# Designing a minibinder for a thioredoxin family protein

The target is a thioredoxin family protein from Microbacteriaceae.

Target sequence: MRVEILHIEDCANWEEAALRVRTALAVTGHEDATIIITTLRTQEDAARVAFAGSPTITVDGQDLFPTDGGTTDLACRIYFTPSGLAGLPTVGQLTEAIGHRRIGGARVGGATS

Starting binder: NALLAAIKALRRLAKIIIKMGGLTDKEAKRLLKGFYETKQNDIVKFAKKKKLSKKEKKKMFKELKKGYKKTMKDMLKAMDAMN

Structure prediction before any mutation:
Amino acid sequence: MRVEILHIEDCANWEEAALRVRTALAVTGHEDATIIITTLRTQEDAARVAFAGSPTITVDGQDLFPTDGGTTDLACRIYFTPSGLAGLPTVGQLTEAIGHRRIGGARVGGATS
Amino acid sequence: NALLAAIKALRRLAKIIIKMGGLTDKEAKRLLKGFYETKQNDIVKFAKKKKLSKKEKKKMFKELKKGYKKTMKDMLKAMDAMN
């Protein structure tokens, strides 16, 4: 499992994102997963990856919180959390998203969808 | 630029709110205000990391507030035009 944190150069939130991701990986039994920090400096950089605003978190190259589409605009990401709109997902949201993604190499869809 | 990234995100959120439809002015204001407050906290973090002076930090807050007020005004105007 490769986890990547995509952030713009002046992002105020990427360090906290890395902390929360590491916590979620430990909780889900993925403490040995690789976390890669990638700084995006140009719109061309953003166009080469699954970026949706800073920070974006990908697992194996896919946005952990898929939305209607990516953006090449070097802007802060908007996360919808239980406590309101934020610049970061909660540890709980990360834990749920990572746990849902798959265990091992096989994908496990939800029983009801 | 941390300030520009925050203002762009506010503008993007306003566009999302307009596109969604179905929100009252009060609900839309609450969402935009809540996100603006998170961006104020981001400026506090950024100012600490970069060891900005009180004057520099105050200027960033002032510019963020200006961008927020314009974004709020433009959002509400666009919502009224769609209704």

All structures and binding effects here are computed rather than measured, so they may be mistaken.

## Trial 1: T38V

Q: Binder Thr38, in helix 2, grazes target Leu85. Could T38V boost affinity?

A: Yes, predicted binding improves, and T38V is kept. Val38 packs against target Ala86. Trading a hydroxyl for a methyl probably suits this nonpolar loop.

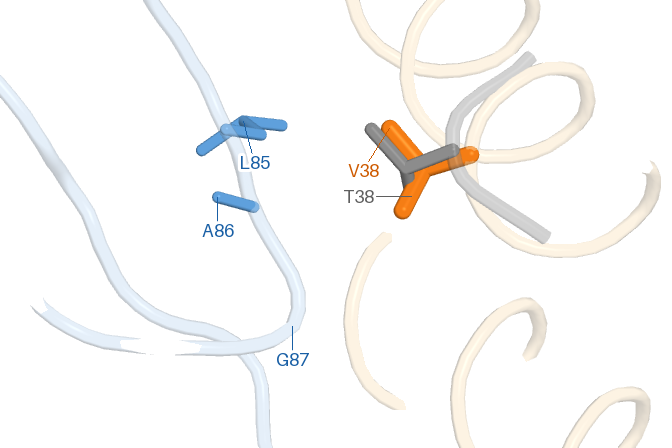
T38V near target Leu85 and Ala86, with the old side chain gray, the new one orange and target residues blue. These views use one predicted model apiece and draw its polar contacts as dashes; the text counts only contacts that most of the models share.

## Trial 2: A5L

Q: Binder Ala5, in helix 1, rests on target Ala75 and shares a backbone hydrogen bond with Cys76. Would the binder bind better or worse after A5L?

A: Far worse, the prediction says, and no reliable binding pose emerges. With the backbones so close, there may be little room for leucine.

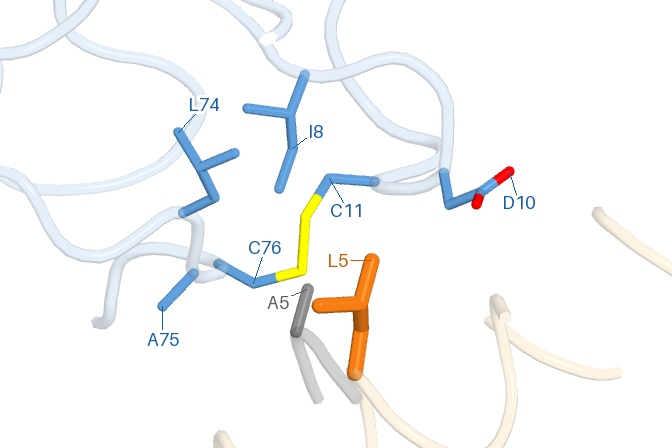
A5L beside target Leu74, Ala75 and Cys76.

## Trial 3: L13I

Q: Binder Leu13, in helix 1, lies against target Ile78 and Leu85. Is binding preserved with L13I?

A: No, it is predicted to fall sharply, leaving the binder's placement uncertain. Isoleucine is the same size but branches nearer the backbone, so shape seems to matter.

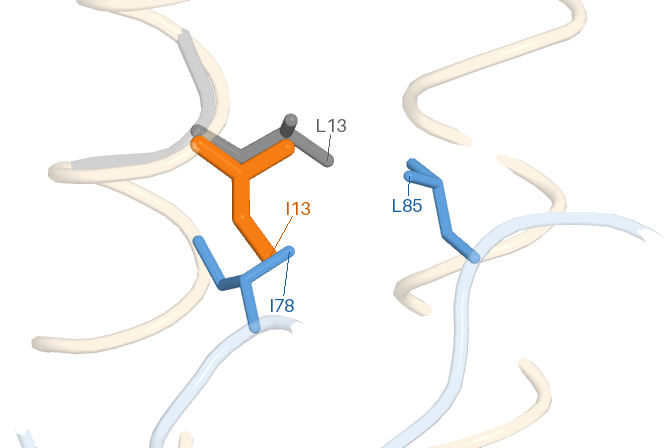
L13I overlaid on the earlier pose, with target Ile78 and Leu85.

## Trial 4: F35Y

Q: Binder Phe35, in helix 2, covers target Ile78, Leu85 and Ala86. Does the F35Y variant bind more tightly than the running best?

A: No, much less tightly in the model, with no convincing pose. The added hydroxyl may crowd this nonpolar patch or be buried without a partner.

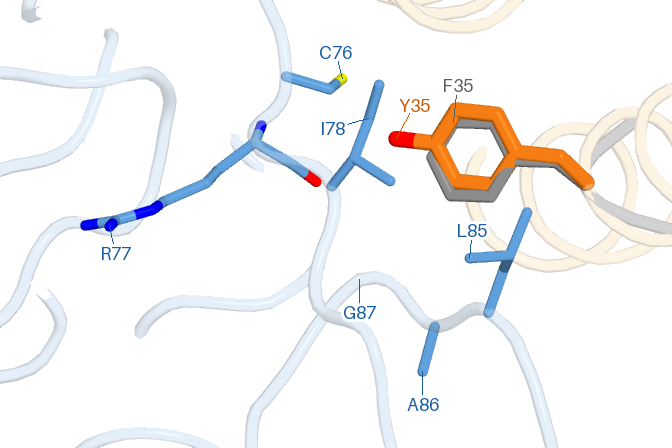
F35Y overlaid on the earlier pose, with target Ile78, Leu85 and Ala86.

## Trial 5: L13Y

Q: Could L13Y strengthen binding where the binder's leucine meets target Ile78 and Leu85?

A: No, a large loss is predicted, and the complex is poorly defined. A rigid ring with a polar tip probably cannot copy leucine's fit.

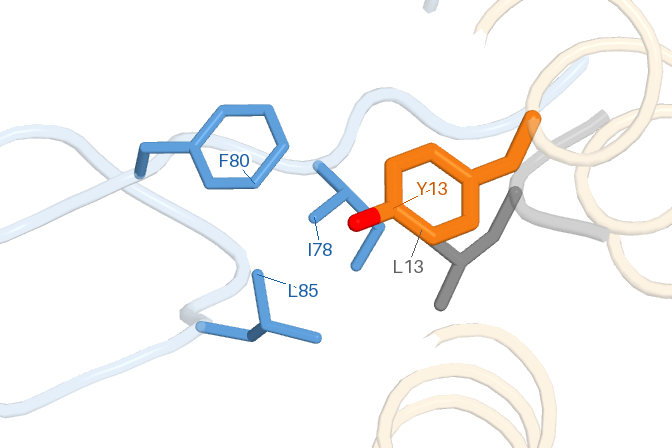
L13Y near target Ile78, Phe80 and Leu85.

## Trial 6: A9K

Q: Binder Ala9, in helix 1, sits against target Cys76. Would the binder bind better or worse after A9K?

A: Much worse, by prediction, with no dependable pose. Lysine likely forces bulk and charge into a space suited to a methyl group.

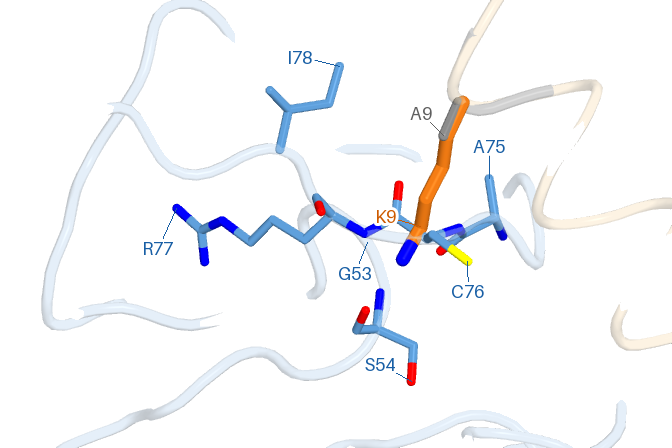
A9K overlaid on the earlier pose, with target Cys76, Arg77 and Ile78.

## Trial 7: L13M

Q: L13M puts a flexible chain where the binder's leucine touches target Ile78 and Leu85. Is binding preserved?

A: No, computed binding drops steeply, and the binder's position is uncertain. Methionine is hydrophobic too, which suggests that greasiness alone cannot replace leucine's forked shape.

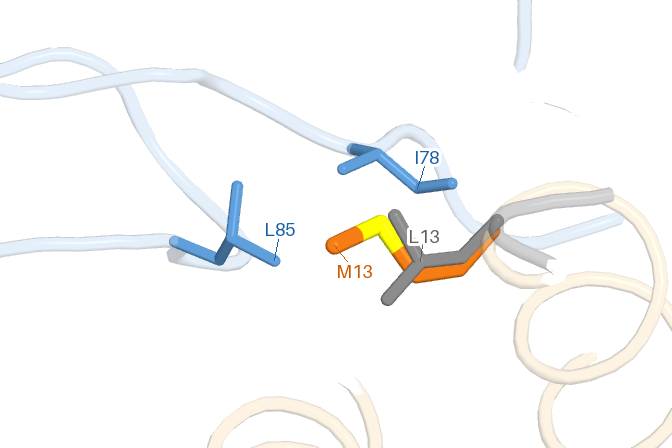
L13M overlaid on the earlier pose, with target Ile78 and Leu85.

## Trial 8: F35L

Q: F35L replaces the binder's ring on target Ile78, Leu85 and Ala86. Does this variant bind more tightly than the running best?

A: No, it is expected to bind far less tightly and has no clear pose. Leucine stays nonpolar but probably lacks the broad, flat face to span these residues.

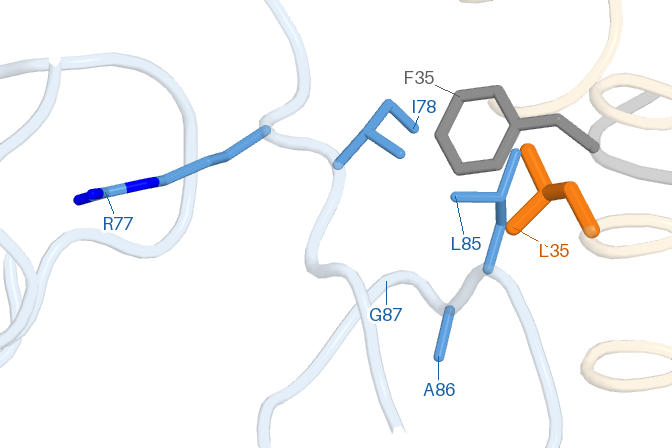
F35L facing target Ile78, Leu85 and Ala86.

## Trial 9: K49I

Q: Binder Lys49, in helix 2, forms a salt bridge with target Glu15. Could K49I raise affinity?

A: No, predicted affinity falls greatly, and no trustworthy complex results. Isoleucine cannot pair with glutamate, so the lost charge is a likely cause.

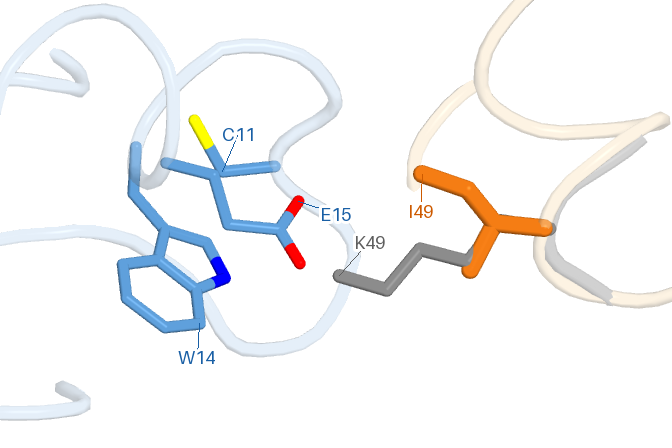
K49I overlaid on the earlier pose, with target Trp14 and Glu15.

## Trial 10: A5F

Q: A5F puts a ring where the binder's alanine meets target Ala75 and the Cys76 backbone. Would this variant bind better or worse?

A: Far worse, as modelled, with no settled placement. Like leucine, phenylalanine may push the hydrogen-bonded backbones apart.

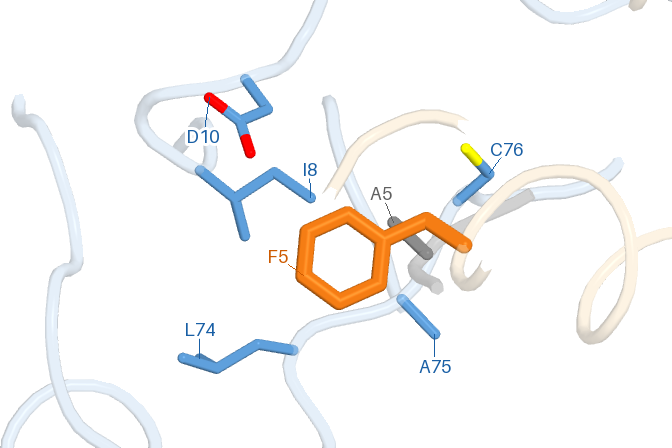
A5F beside target Leu74, Ala75 and Cys76.

## Trial 11: A6G

Q: Binder Ala6, in helix 1, only brushes target Cys76. Is binding preserved with A6G?

A: Yes, predicted binding is essentially preserved. Gly6 brushes the same cysteine, so the methyl apparently adds little. With no gain, the running best keeps Ala6.

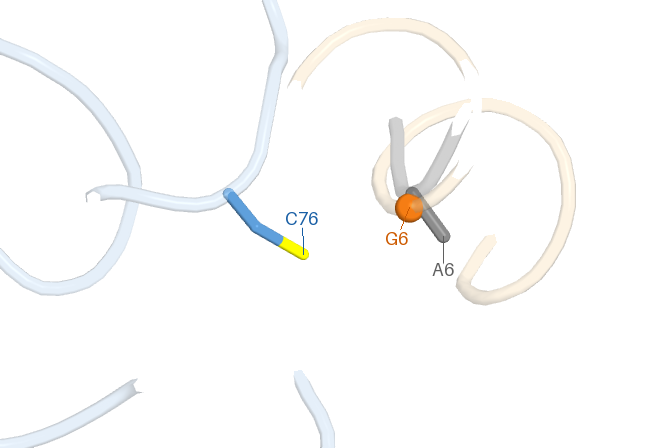
A6G next to target Cys76.

## Trial 12: A2Y

Q: Binder Ala2, in helix 1, scarcely reaches target Asp10. Does the A2Y variant bind more tightly than the running best?

A: Yes, far more tightly by prediction, and A2Y joins T38V. Tyr2 lies across target Asp10, Cys11, Ala12 and Cys76. Elsewhere, binder Arg12 loses its hydrogen bond to the target's Ala52 backbone, and binder Asp42 stops packing against target Ala12. Bridging two target loops with one ring seems to outweigh both losses.

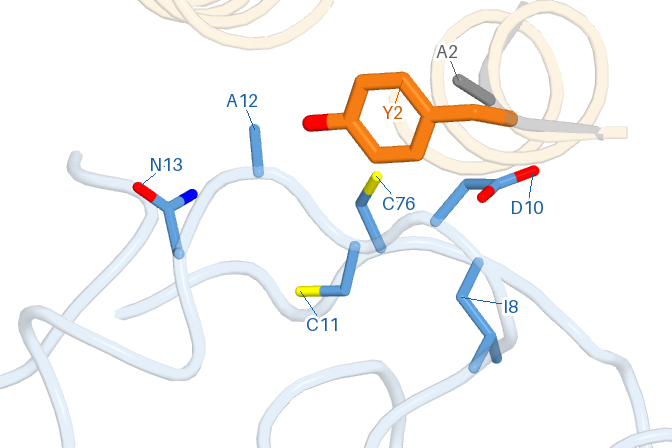
A2Y among target Asp10, Cys11, Ala12 and Cys76.

## Trial 13: L13F

Q: Could L13F boost binding by enlarging the binder side chain on target Ile78 and Leu85?

A: No, modelled binding is much weaker, and the pose is unreliable. This ring has no hydroxyl, which again points to shape as the constraint.

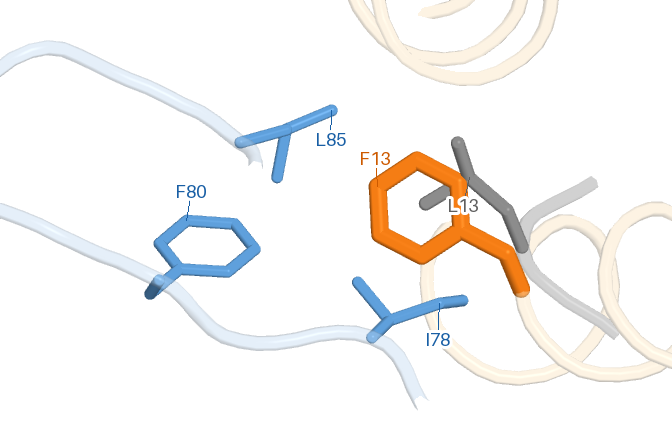
L13F near target Ile78, Phe80 and Leu85.

## Trial 14: F35E

Q: F35E swaps the binder's ring on target Ile78, Leu85 and Ala86 for an acid. Would the binder bind better or worse afterward?

A: It is predicted to bind far worse, with no credible pose. Glutamate probably gives up the ring's packing while placing charge against a nonpolar surface.

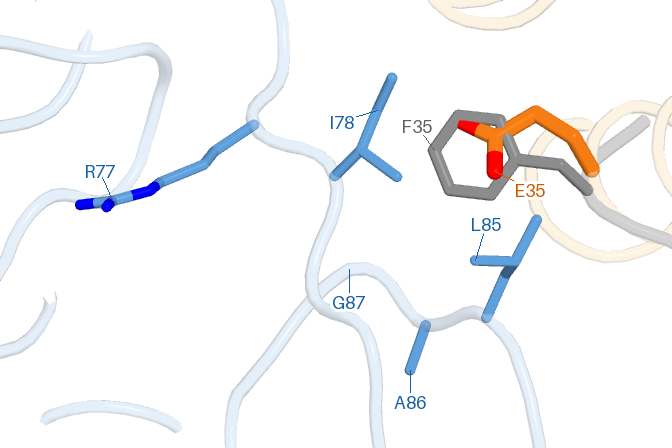
F35E overlaid on the earlier pose, with target Arg77, Ile78, Leu85 and Ala86.

## Trial 15: R12N

Q: Binder Arg12, in helix 1, now only skims target Thr71 and Ile78. Is binding preserved with R12N?

A: Preserved and improved, in the prediction, so R12N is carried forward. Asn12 lightly touches target Ala75 and Ile78, contacts that do not explain the gain. Shedding a long, charged side chain that has lost its partner may help.

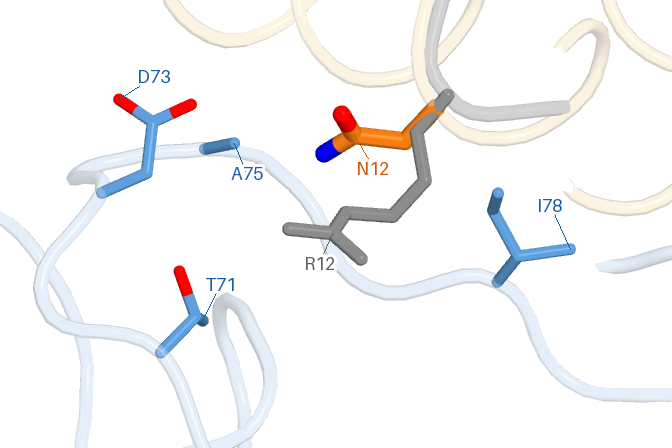
R12N near target Thr71, Ala75 and Ile78.

## Trial 16: K49R

Q: Binder Lys49 still pairs with target Glu15. Does the K49R variant bind more tightly than the running best?

A: No, it is expected to bind about as tightly, so Lys49 stays. Arg49 keeps the salt bridge and adds a hydrogen bond to the target's Cys11 backbone. The positive charge seems to be what counts.

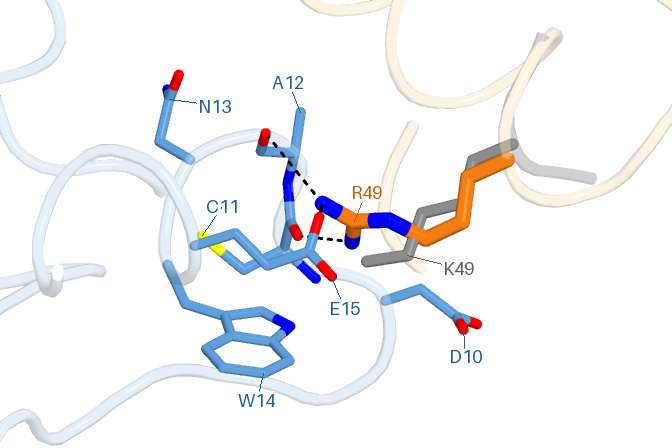
K49R beside target Cys11 and Glu15.

## What the target wants from a binder

The best design carries the substitutions A2Y+R12N+T38V and is predicted to bind far better than the starting binder.

Final sequence: NYLLAAIKALRNLAKIIIKMGGLTDKEAKRLLKGFYEVKQNDIVKFAKKKKLSKKEKKKMFKELKKGYKKTMKDMLKAMDAMN

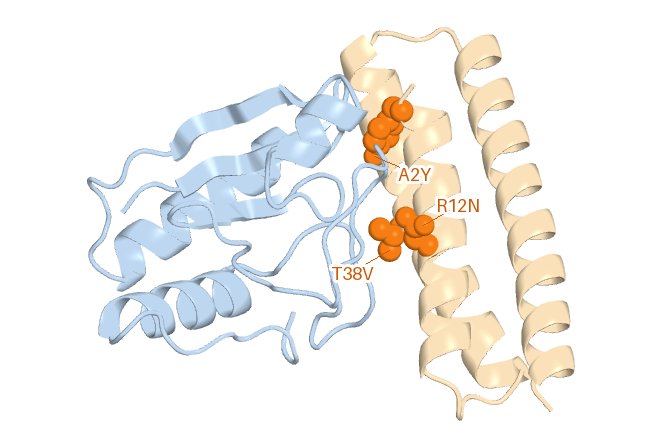
The final complex, with the target pale blue, the binder pale orange and the A2Y+R12N+T38V side chains as orange spheres.

The predictions favor a closely fitted nonpolar surface against target Ile78, Leu85 and Ala86, supplied by binder Leu13, Phe35 and Val38, along with the untested Leu31. Near target Ala75 and Cys76, they favor small alanines at binder positions 5 and 9, while a tyrosine at position 2 spans Cys76 and the target's Asp10 to Ala12 loop. They also favor lysine or arginine at binder position 49, opposite target Glu15, and asparagine over arginine at position 12 when Tyr2 is present.

On the binder, they argue against adding bulk at position 5, putting lysine at 9, removing the charge at 49, or replacing Leu13 or Phe35, even with close chemical relatives. The predicted gains all come from residues that were making only glancing contact, with the close-fitting ones left in place.